# Fitting a helical minibinder to an acetyltransferase

How could a small helical protein cover a surface where charged and nonpolar groups lay side by side? That was the problem posed by this site on an acetyltransferase from Alphaproteobacteria. Arginines and acidic residues were interspersed with prolines and valines, and covering a charge without giving it a partner generally costs energy.

The target sequence was: MTAEPATPLNLDGYTDLPQGKIATIVTYLEMREPPARPPFQKPENWSLHRIDQDHPRYRALFRTIGEPWLWFSRAVMPDHELAAILDDPKVEAYALHDGEADVGLLELDFRTEGEAELAFLGLVPGFIGQGAGSFLMGEAIARAFANPVERFFVHTCTLDSPGALPFYMRSGFTPYRRAIEVADDPRLQGFLPMEAAAHIPVLGTPEQEKGASRPDTPFRRIQMS

The starting minibinder, 63 residues long, was: MTEREKRIKSLIGEIEALSKQLAFVIRKFKEAGGKNRKEYAQAIKMLTRYLKEAIEELEEAKK

A model of the two together, with the target as the first chain:
Amino acid sequence: MTAEPATPLNLDGYTDLPQGKIATIVTYLEMREPPARPPFQKPENWSLHRIDQDHPRYRALFRTIGEPWLWFSRAVMPDHELAAILDDPKVEAYALHDGEADVGLLELDFRTEGEAELAFLGLVPGFIGQGAGSFLMGEAIARAFANPVERFFVHTCTLDSPGALPFYMRSGFTPYRRAIEVADDPRLQGFLPMEAAAHIPVLGTPEQEKGASRPDTPFRRIQMS
Amino acid sequence: MTEREKRIKSLIGEIEALSKQLAFVIRKFKEAGGKNRKEYAQAIKMLTRYLKEAIEELEEAKK
Repeated sequence: MTAEPATPLNLDGYTDLPQGKIATIVTYLEMREPPARPPFQKPENWSLHRIDQDHPRYRALFRTIGEPWLWFSRAVMPDHELAAILDDPKVEAYALHDGEADVGLLELDFRTEGEAELAFLGLVPGFIGQGAGSFLMGEAIARAFANPVERFFVHTCTLDSPGALPFYMRSGFTPYRRAIEVADDPRLQGFLPMEAAAHIPVLGTPEQEKGASRPDTPFRRIQMS
Repeated sequence: MTEREKRIKSLIGEIEALSKQLAFVIRKFKEAGGKNRKEYAQAIKMLTRYLKEAIEELEEAKK
């Protein structure tokens, strides 16, 4: 909606971002055949349940898992748009339930013929380190290749958990494409609270814009080892 | 069902799901030590905020 950026991307050097923007590196990864995996021996109290027909439960889980990583799309999407996705039989959304609560989300998207997308895989805060990610990945792979697909793919970005990219690679995905995404910070758009993802500082609040004319140190190339 | 009634039902469902997640995280907070306790405390704050927002929306929808 705003005016087009006038600044081209500098492919060898630095490019200043306008205040209020956030930038990320997106890595696309694919798997063309399932790897050999030993069976995961899950705790007896874990179960995986469809939640695509329970939109309020889905939204609650999505918000809980995604806020630390600035996921916002499913949380702010109008009900009719969410329903159009989740009610499609080629979209499968699952909650991992630990006997007490939903603690994980797995979403697979088969709407593009010949492909499966790992749309979302995530765990609620504090559930990491119990093998749940490995369990969900095994379930995802099994379900993806139970369909006649040429590839199973995922994308992840530098705003996601730092463990995400290594986890996908260990799981058998191979990187094949990289992109730079520049977008308005969703916290400044009101889609997420200002305190979300505190490890990624907000720039471009009205208070910061009042000081934007201060002199800056000239850019210098960071010495790489 | 009217659009208002659908919205009220949706908000009640969301409150129920968030309440279960909050109870889970409180239990984990009570069991945790060290670094995990801070993470659970942050999750409690986040879930409480979402619950408050959903309750406010429910009150508004009932007007």

Every structure and binding effect described here was inferred by computation, not observed in an experiment. Each candidate made one swap in the parent sequence, meaning the best design up to that point, and only improvements were carried forward.

## 1. Phenylalanine in place of Glu39

With phenylalanine in place of Glu39, on the binder's second helix, predicted affinity decreased. The glutamate had only grazed the target's Pro125 and Gly126. The ring could not be placed reliably, so the contacts left the loss unexplained.

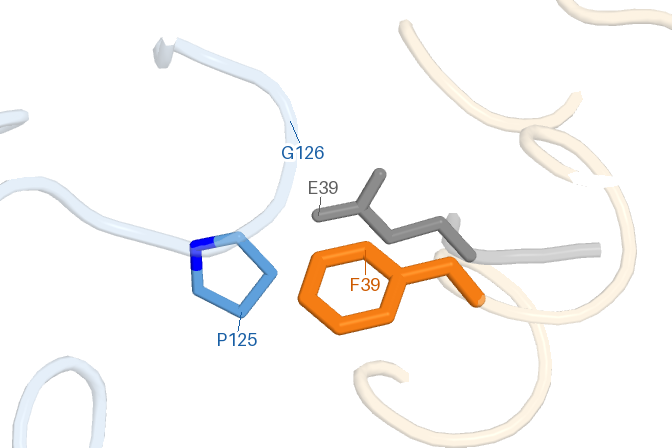
Phenylalanine (orange) in place of binder Glu39 (gray), with target Pro125 and Gly126 (blue). These views use one predicted model apiece and draw its polar contacts as dashes; the text follows the consensus of the predictions, so the two can differ.

## 2. Methionine in place of Lys20

Methionine in place of Lys20, on the binder's first helix, left predicted affinity about the same. Lysine had brushed the target's Ala101, and methionine brushed both Glu100 and Ala101. Neither seemed engaged enough to matter.

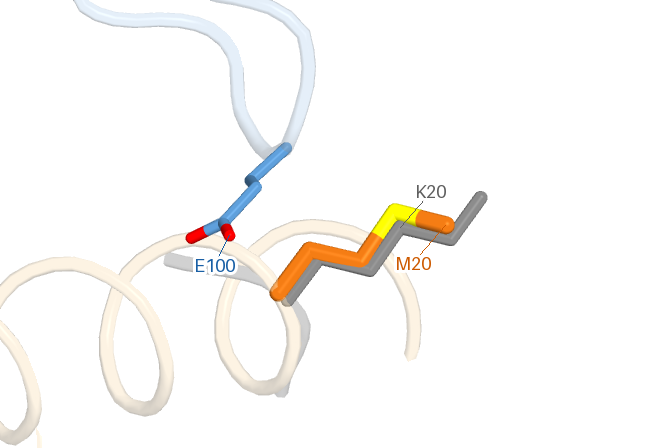
Methionine in place of binder Lys20, with target Glu100.

## 3. Lysine in place of Gln21

The candidate with lysine in place of Gln21 was predicted to bind far more weakly. This first-helix glutamine had hydrogen-bonded to the target's Thr64, whereas the lysine's position was uncertain. A plausible reading was that a positive charge suited this part of the interface poorly.

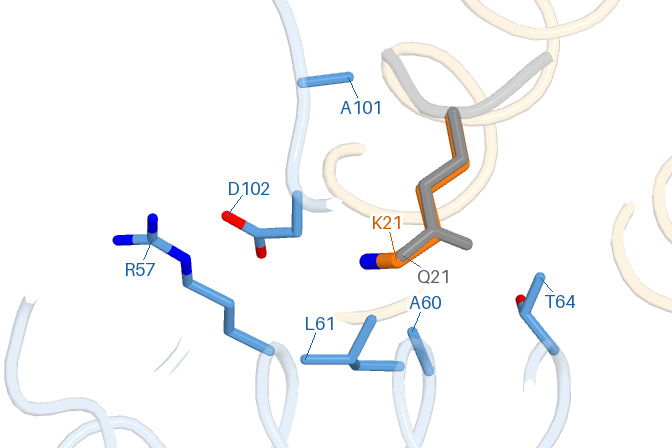
Lysine in place of binder Gln21, with target Arg57, Ala60, Leu61, Thr64, Ala101 and Asp102.

## 4. Isoleucine in place of Met46

Isoleucine in place of Met46, on the second helix, increased predicted affinity and was kept. Methionine had rested against the target's Thr64 and Glu67, while isoleucine lay against Glu67 and Pro68. Elsewhere, binder Glu14 gained packing and a salt bridge with target Arg59, and binder Phe24 reached target Glu100. The shorter, branched side chain may have let both helices settle more closely.

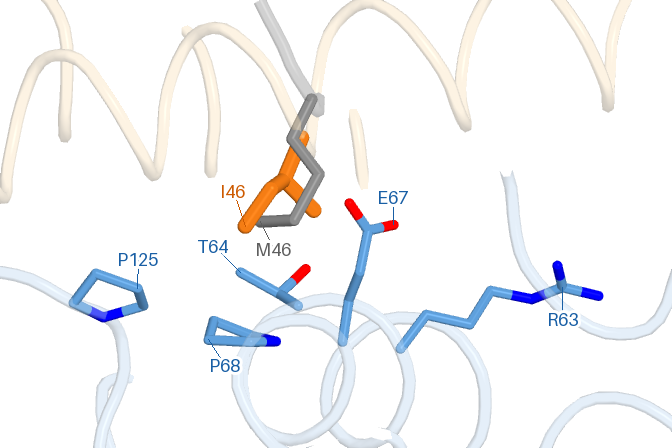
Isoleucine in place of binder Met46, with target Arg63, Thr64, Glu67, Pro68 and Pro125.

## 5. Histidine in place of Glu39

Histidine in place of Glu39 gave a candidate predicted to bind worse. In the new parent sequence, glutamate lay against the target's Pro125 and Gly126. Histidine kept only the glycine contact, and binder Asn36 lost its hydrogen bond to that glycine's backbone, suggesting a poorer fit along this loop.

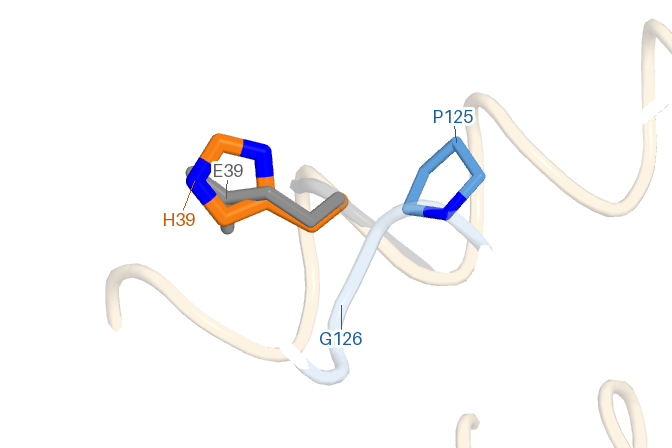
Histidine in place of binder Glu39, with target Pro125 and Gly126.

## 6. Leucine in place of Lys62

With leucine in place of Lys62, the binder was predicted to bind more tightly, and this candidate became the parent sequence. Neither residue, at the end of the second helix, made a lasting contact with the target, so the interface offered no explanation.

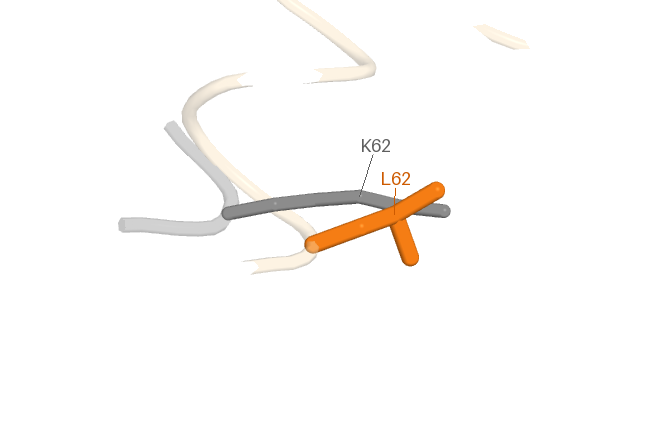
Leucine in place of binder Lys62, with no target residue near enough to draw.

## 7. Glycine in place of Glu14

Glycine in place of Glu14, on the first helix, decreased predicted affinity. A salt bridge to the target's Arg63 gave way to a faint touch on its Pro56. Losing the charge pair probably mattered, and glycine's flexibility may also have loosened the helix.

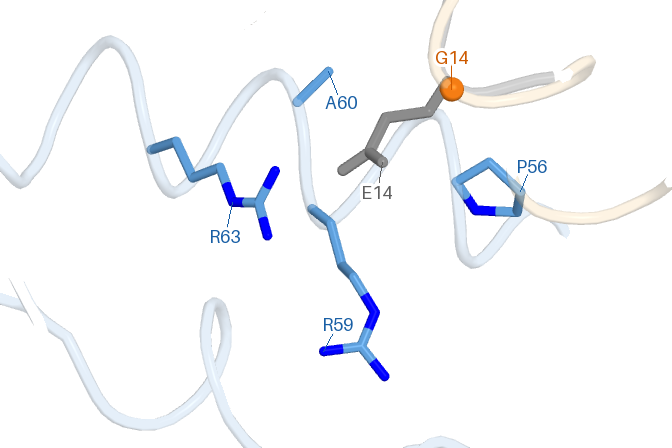
Glycine in place of binder Glu14, with target Pro56, Arg59, Ala60 and Arg63.

## 8. Glutamine in place of Glu53

For glutamine in place of Glu53, on the second helix, predicted affinity was essentially unchanged. Glutamate had scarcely reached the target's Arg63, and glutamine held no persistent contact. This peripheral charge appeared dispensable.

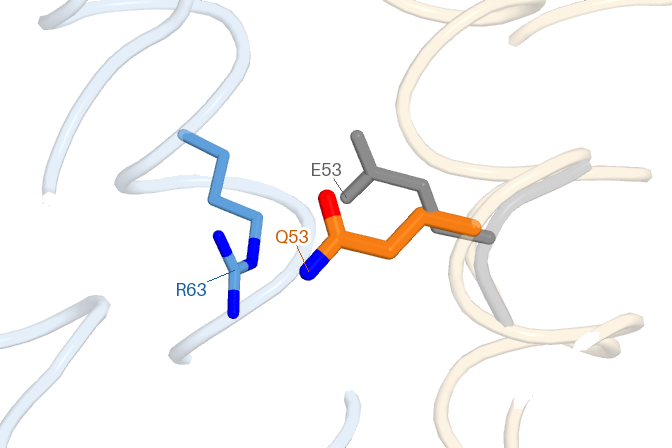
Glutamine in place of binder Glu53, with target Arg63.

## 9. Aspartate in place of Tyr50

Aspartate in place of Tyr50 decreased predicted affinity sharply. From the second helix, tyrosine had leaned on the target's Arg63 and Glu67 and hydrogen-bonded to the latter. Aspartate still met Arg63, but lost the hydrogen bond and brought a negative charge close to Glu67, probably causing repulsion. A new salt bridge from binder Arg7 to target Asp79 did not compensate.

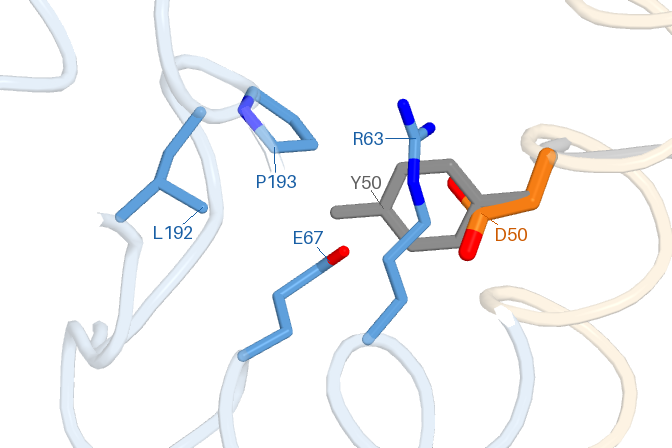
Aspartate in place of binder Tyr50, with target Arg63, Glu67, Leu192 and Pro193.

## 10. Tyrosine in place of Ser10

The candidate carrying tyrosine in place of Ser10, on the first helix, was predicted to bind worse. Serine had skimmed the target's Pro56, while tyrosine covered His55 and Pro56 and hydrogen-bonded to Arg59. Binder Arg49 also gained a salt bridge to target Glu195. These added contacts did not account for the decline.

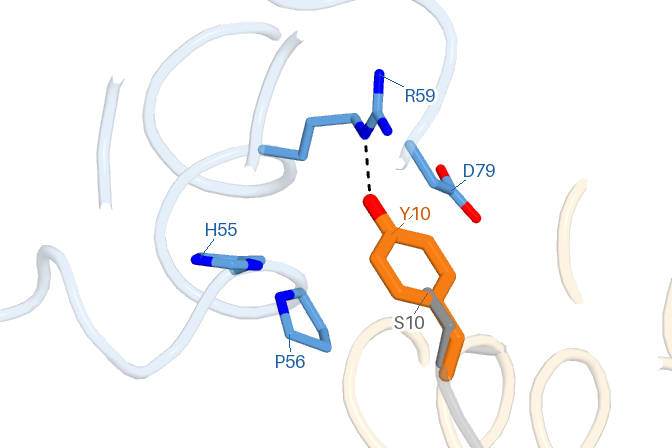
Tyrosine in place of binder Ser10, with target His55, Pro56, Arg59 and Asp79.

## 11. Glycine in place of Ala43

With glycine in place of Ala43, on the second helix, the design was predicted to bind much more weakly. Alanine had nestled against the target's Pro125, which glycine hardly reached. Binder Phe24 also lost contact with target Glu100 and Ala101, as did binder Asn36 with target Gly126. One methyl group apparently supported packing well beyond its own position.

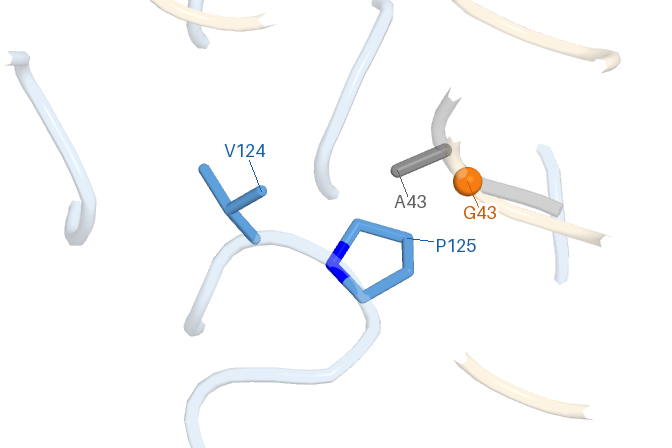
Glycine in place of binder Ala43, with target Val124 and Pro125.

## 12. Isoleucine in place of Gln21

Isoleucine in place of Gln21 produced a candidate predicted to bind better, and the swap joined the parent sequence. Glutamine had by now been hydrogen-bonding to the backbone of the target's Asp102. Isoleucine made only light contacts with target Leu61, Ala101 and Asp102, which explained little. Taken with the lysine result, this suggested that a nonpolar side chain was less costly to shield from water here.

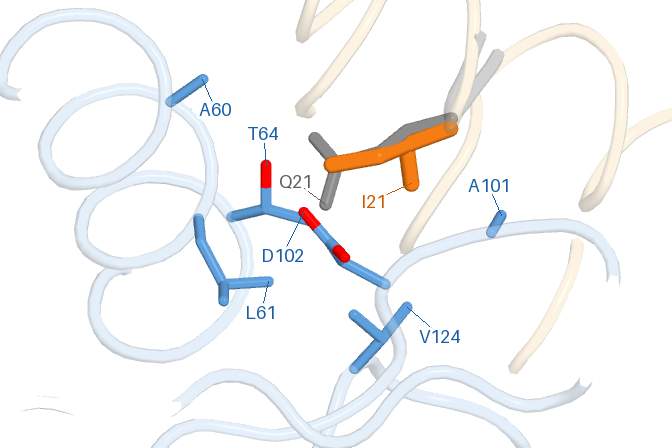
Isoleucine in place of binder Gln21, with target Ala60, Leu61, Thr64, Ala101, Asp102 and Val124.

## 13. Aspartate in place of Glu39

Aspartate in place of Glu39 made no appreciable difference to predicted affinity, so glutamate stayed. The shorter acid gave up the target's Pro125 but kept Gly126. Histidine had done likewise, so the proline contact alone seemed unlikely to decide the outcome here.

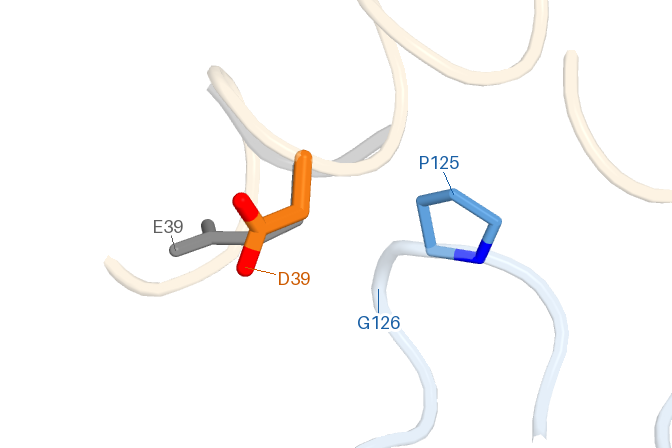
Aspartate in place of binder Glu39, with target Pro125 and Gly126.

## 14. Tryptophan in place of Glu39

When tryptophan stood in place of Glu39, predicted affinity decreased. Like glutamate, it met the target's Pro125 and Gly126. Binder Ile21 even gained packing against target Leu61, and binder Tyr40 a hydrogen bond to the Gly126 backbone. The contacts did not explain the loss, though the swaps here suggested a preference for an acid over a ring.

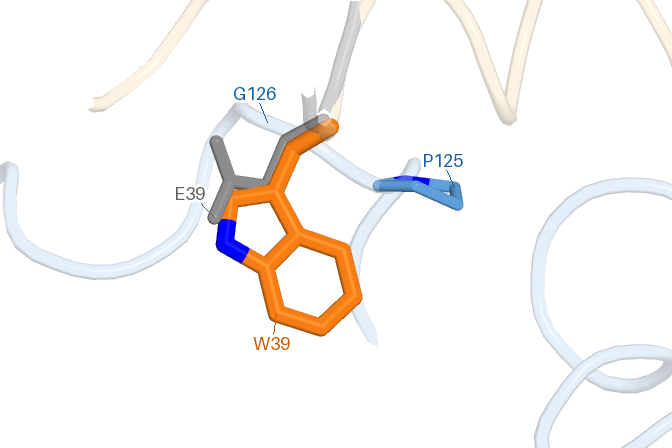
Tryptophan in place of binder Glu39, with target Pro125 and Gly126.

## 15. Tryptophan in place of Glu14

The candidate with tryptophan in place of Glu14 was predicted to bind far worse. Glutamate had lain along the target's Pro56 and Arg59, whereas tryptophan sat against Ala60 and Arg63. Binder Ala17 lost target Arg57, although binder Ile21 and Tyr40 gained contacts. As with glycine, removing an acid beside these arginines probably hurt, and the bulk may have added to the cost.

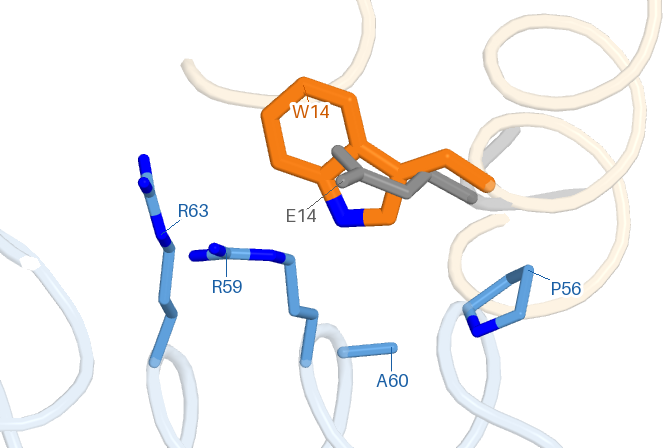
Tryptophan in place of binder Glu14, with target Pro56, Arg59, Ala60 and Arg63.

## 16. Tyrosine in place of Val25

Tyrosine in place of Val25, on the first helix, brought a large decrease in predicted affinity. Valine had just reached the target's Val124. Tyrosine pressed against Val124 and Pro125 and hydrogen-bonded to the proline's backbone. Binder Arg7 gained a salt bridge to target Asp79, but binder Tyr40 lost target Phe127. The ring may have crowded an already well-fitted loop.

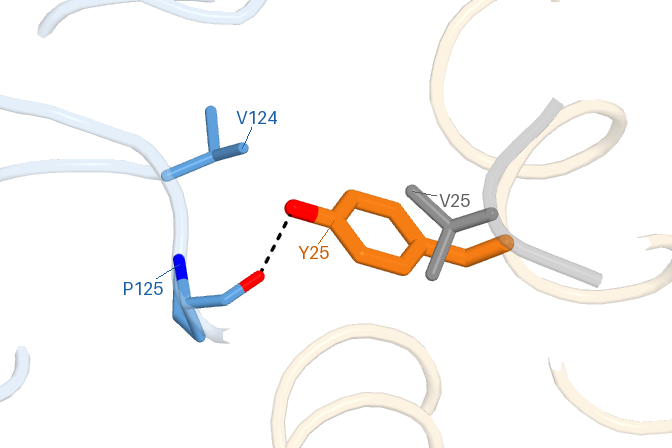
Tyrosine in place of binder Val25, with target Val124 and Pro125.

## 17. Tryptophan in place of Ala43

With tryptophan in place of Ala43, the binder was predicted to bind far more weakly. Alanine had rested on the target's Pro125, while tryptophan also reached Thr64 and Pro68, and the binder shifted. Its Ile21 gained target Thr64 and its Glu53 formed a salt bridge with target Arg63, but its Phe24 lost target Glu100 and its Glu39 lost both loop contacts. The space was probably too small for the ring.

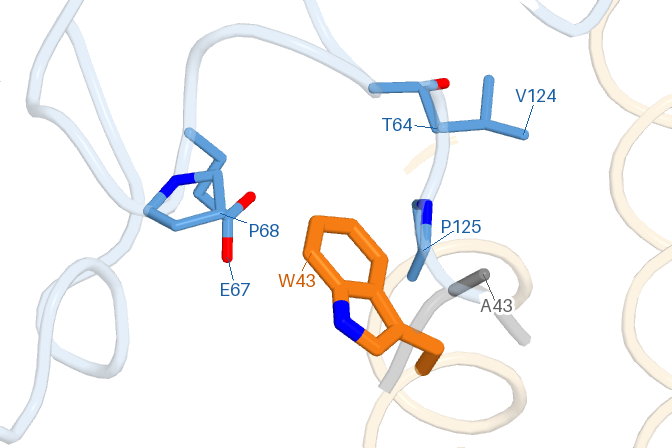
Tryptophan in place of binder Ala43, with target Thr64, Glu67, Pro68, Val124 and Pro125.

## What this target wanted from a binder

The best design overall came from candidate 12 and combined isoleucine in place of Met46, leucine in place of Lys62 and isoleucine in place of Gln21. It was predicted to bind far better than the start, and its interface was modelled with confidence.

Its sequence was: MTEREKRIKSLIGEIEALSKILAFVIRKFKEAGGKNRKEYAQAIKILTRYLKEAIEELEEALK

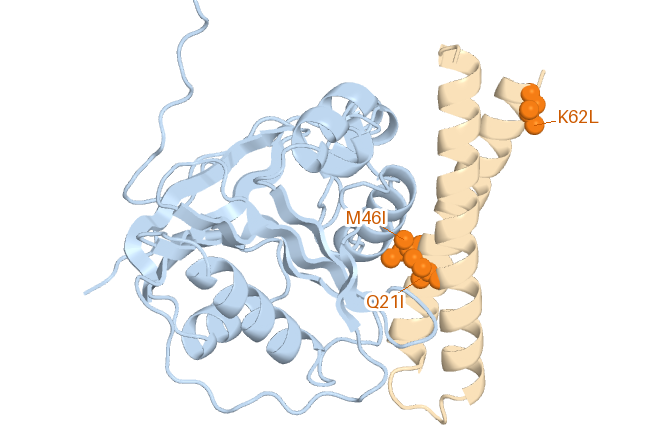
The final complex, with the target pale blue, the binder pale orange and side chains that differ from the start as orange spheres.

On the binder's first helix, the predictions favored an acid at position 14, beside the target's arginines, and a branched nonpolar residue at 21. Binder Ala17 and Leu18 rested on the target helix, binder Phe24 spread over a patch including target Val103 and Phe127, and binder Arg27 paired with target Glu100, though none of these four was varied.

On the second helix, they favored an acid at 39, alanine at 43 against target Pro125, isoleucine at 46 against target Glu67 and Pro68, and a hydrogen-bonding tyrosine at 50. The binder's untested Tyr40, Gln42 and Leu47 added packing, and its Arg49, also untested, bridged target Glu67 and Glu195. Leucine at 62 helped for no evident reason.

The predictions argued against glycine at binder positions 14 and 43, lysine at 21, aspartate at 50, and the aromatic side chains tried at 10, 14, 25, 39 and 43. They favored matching the size and charge of each spot over simply adding contacts.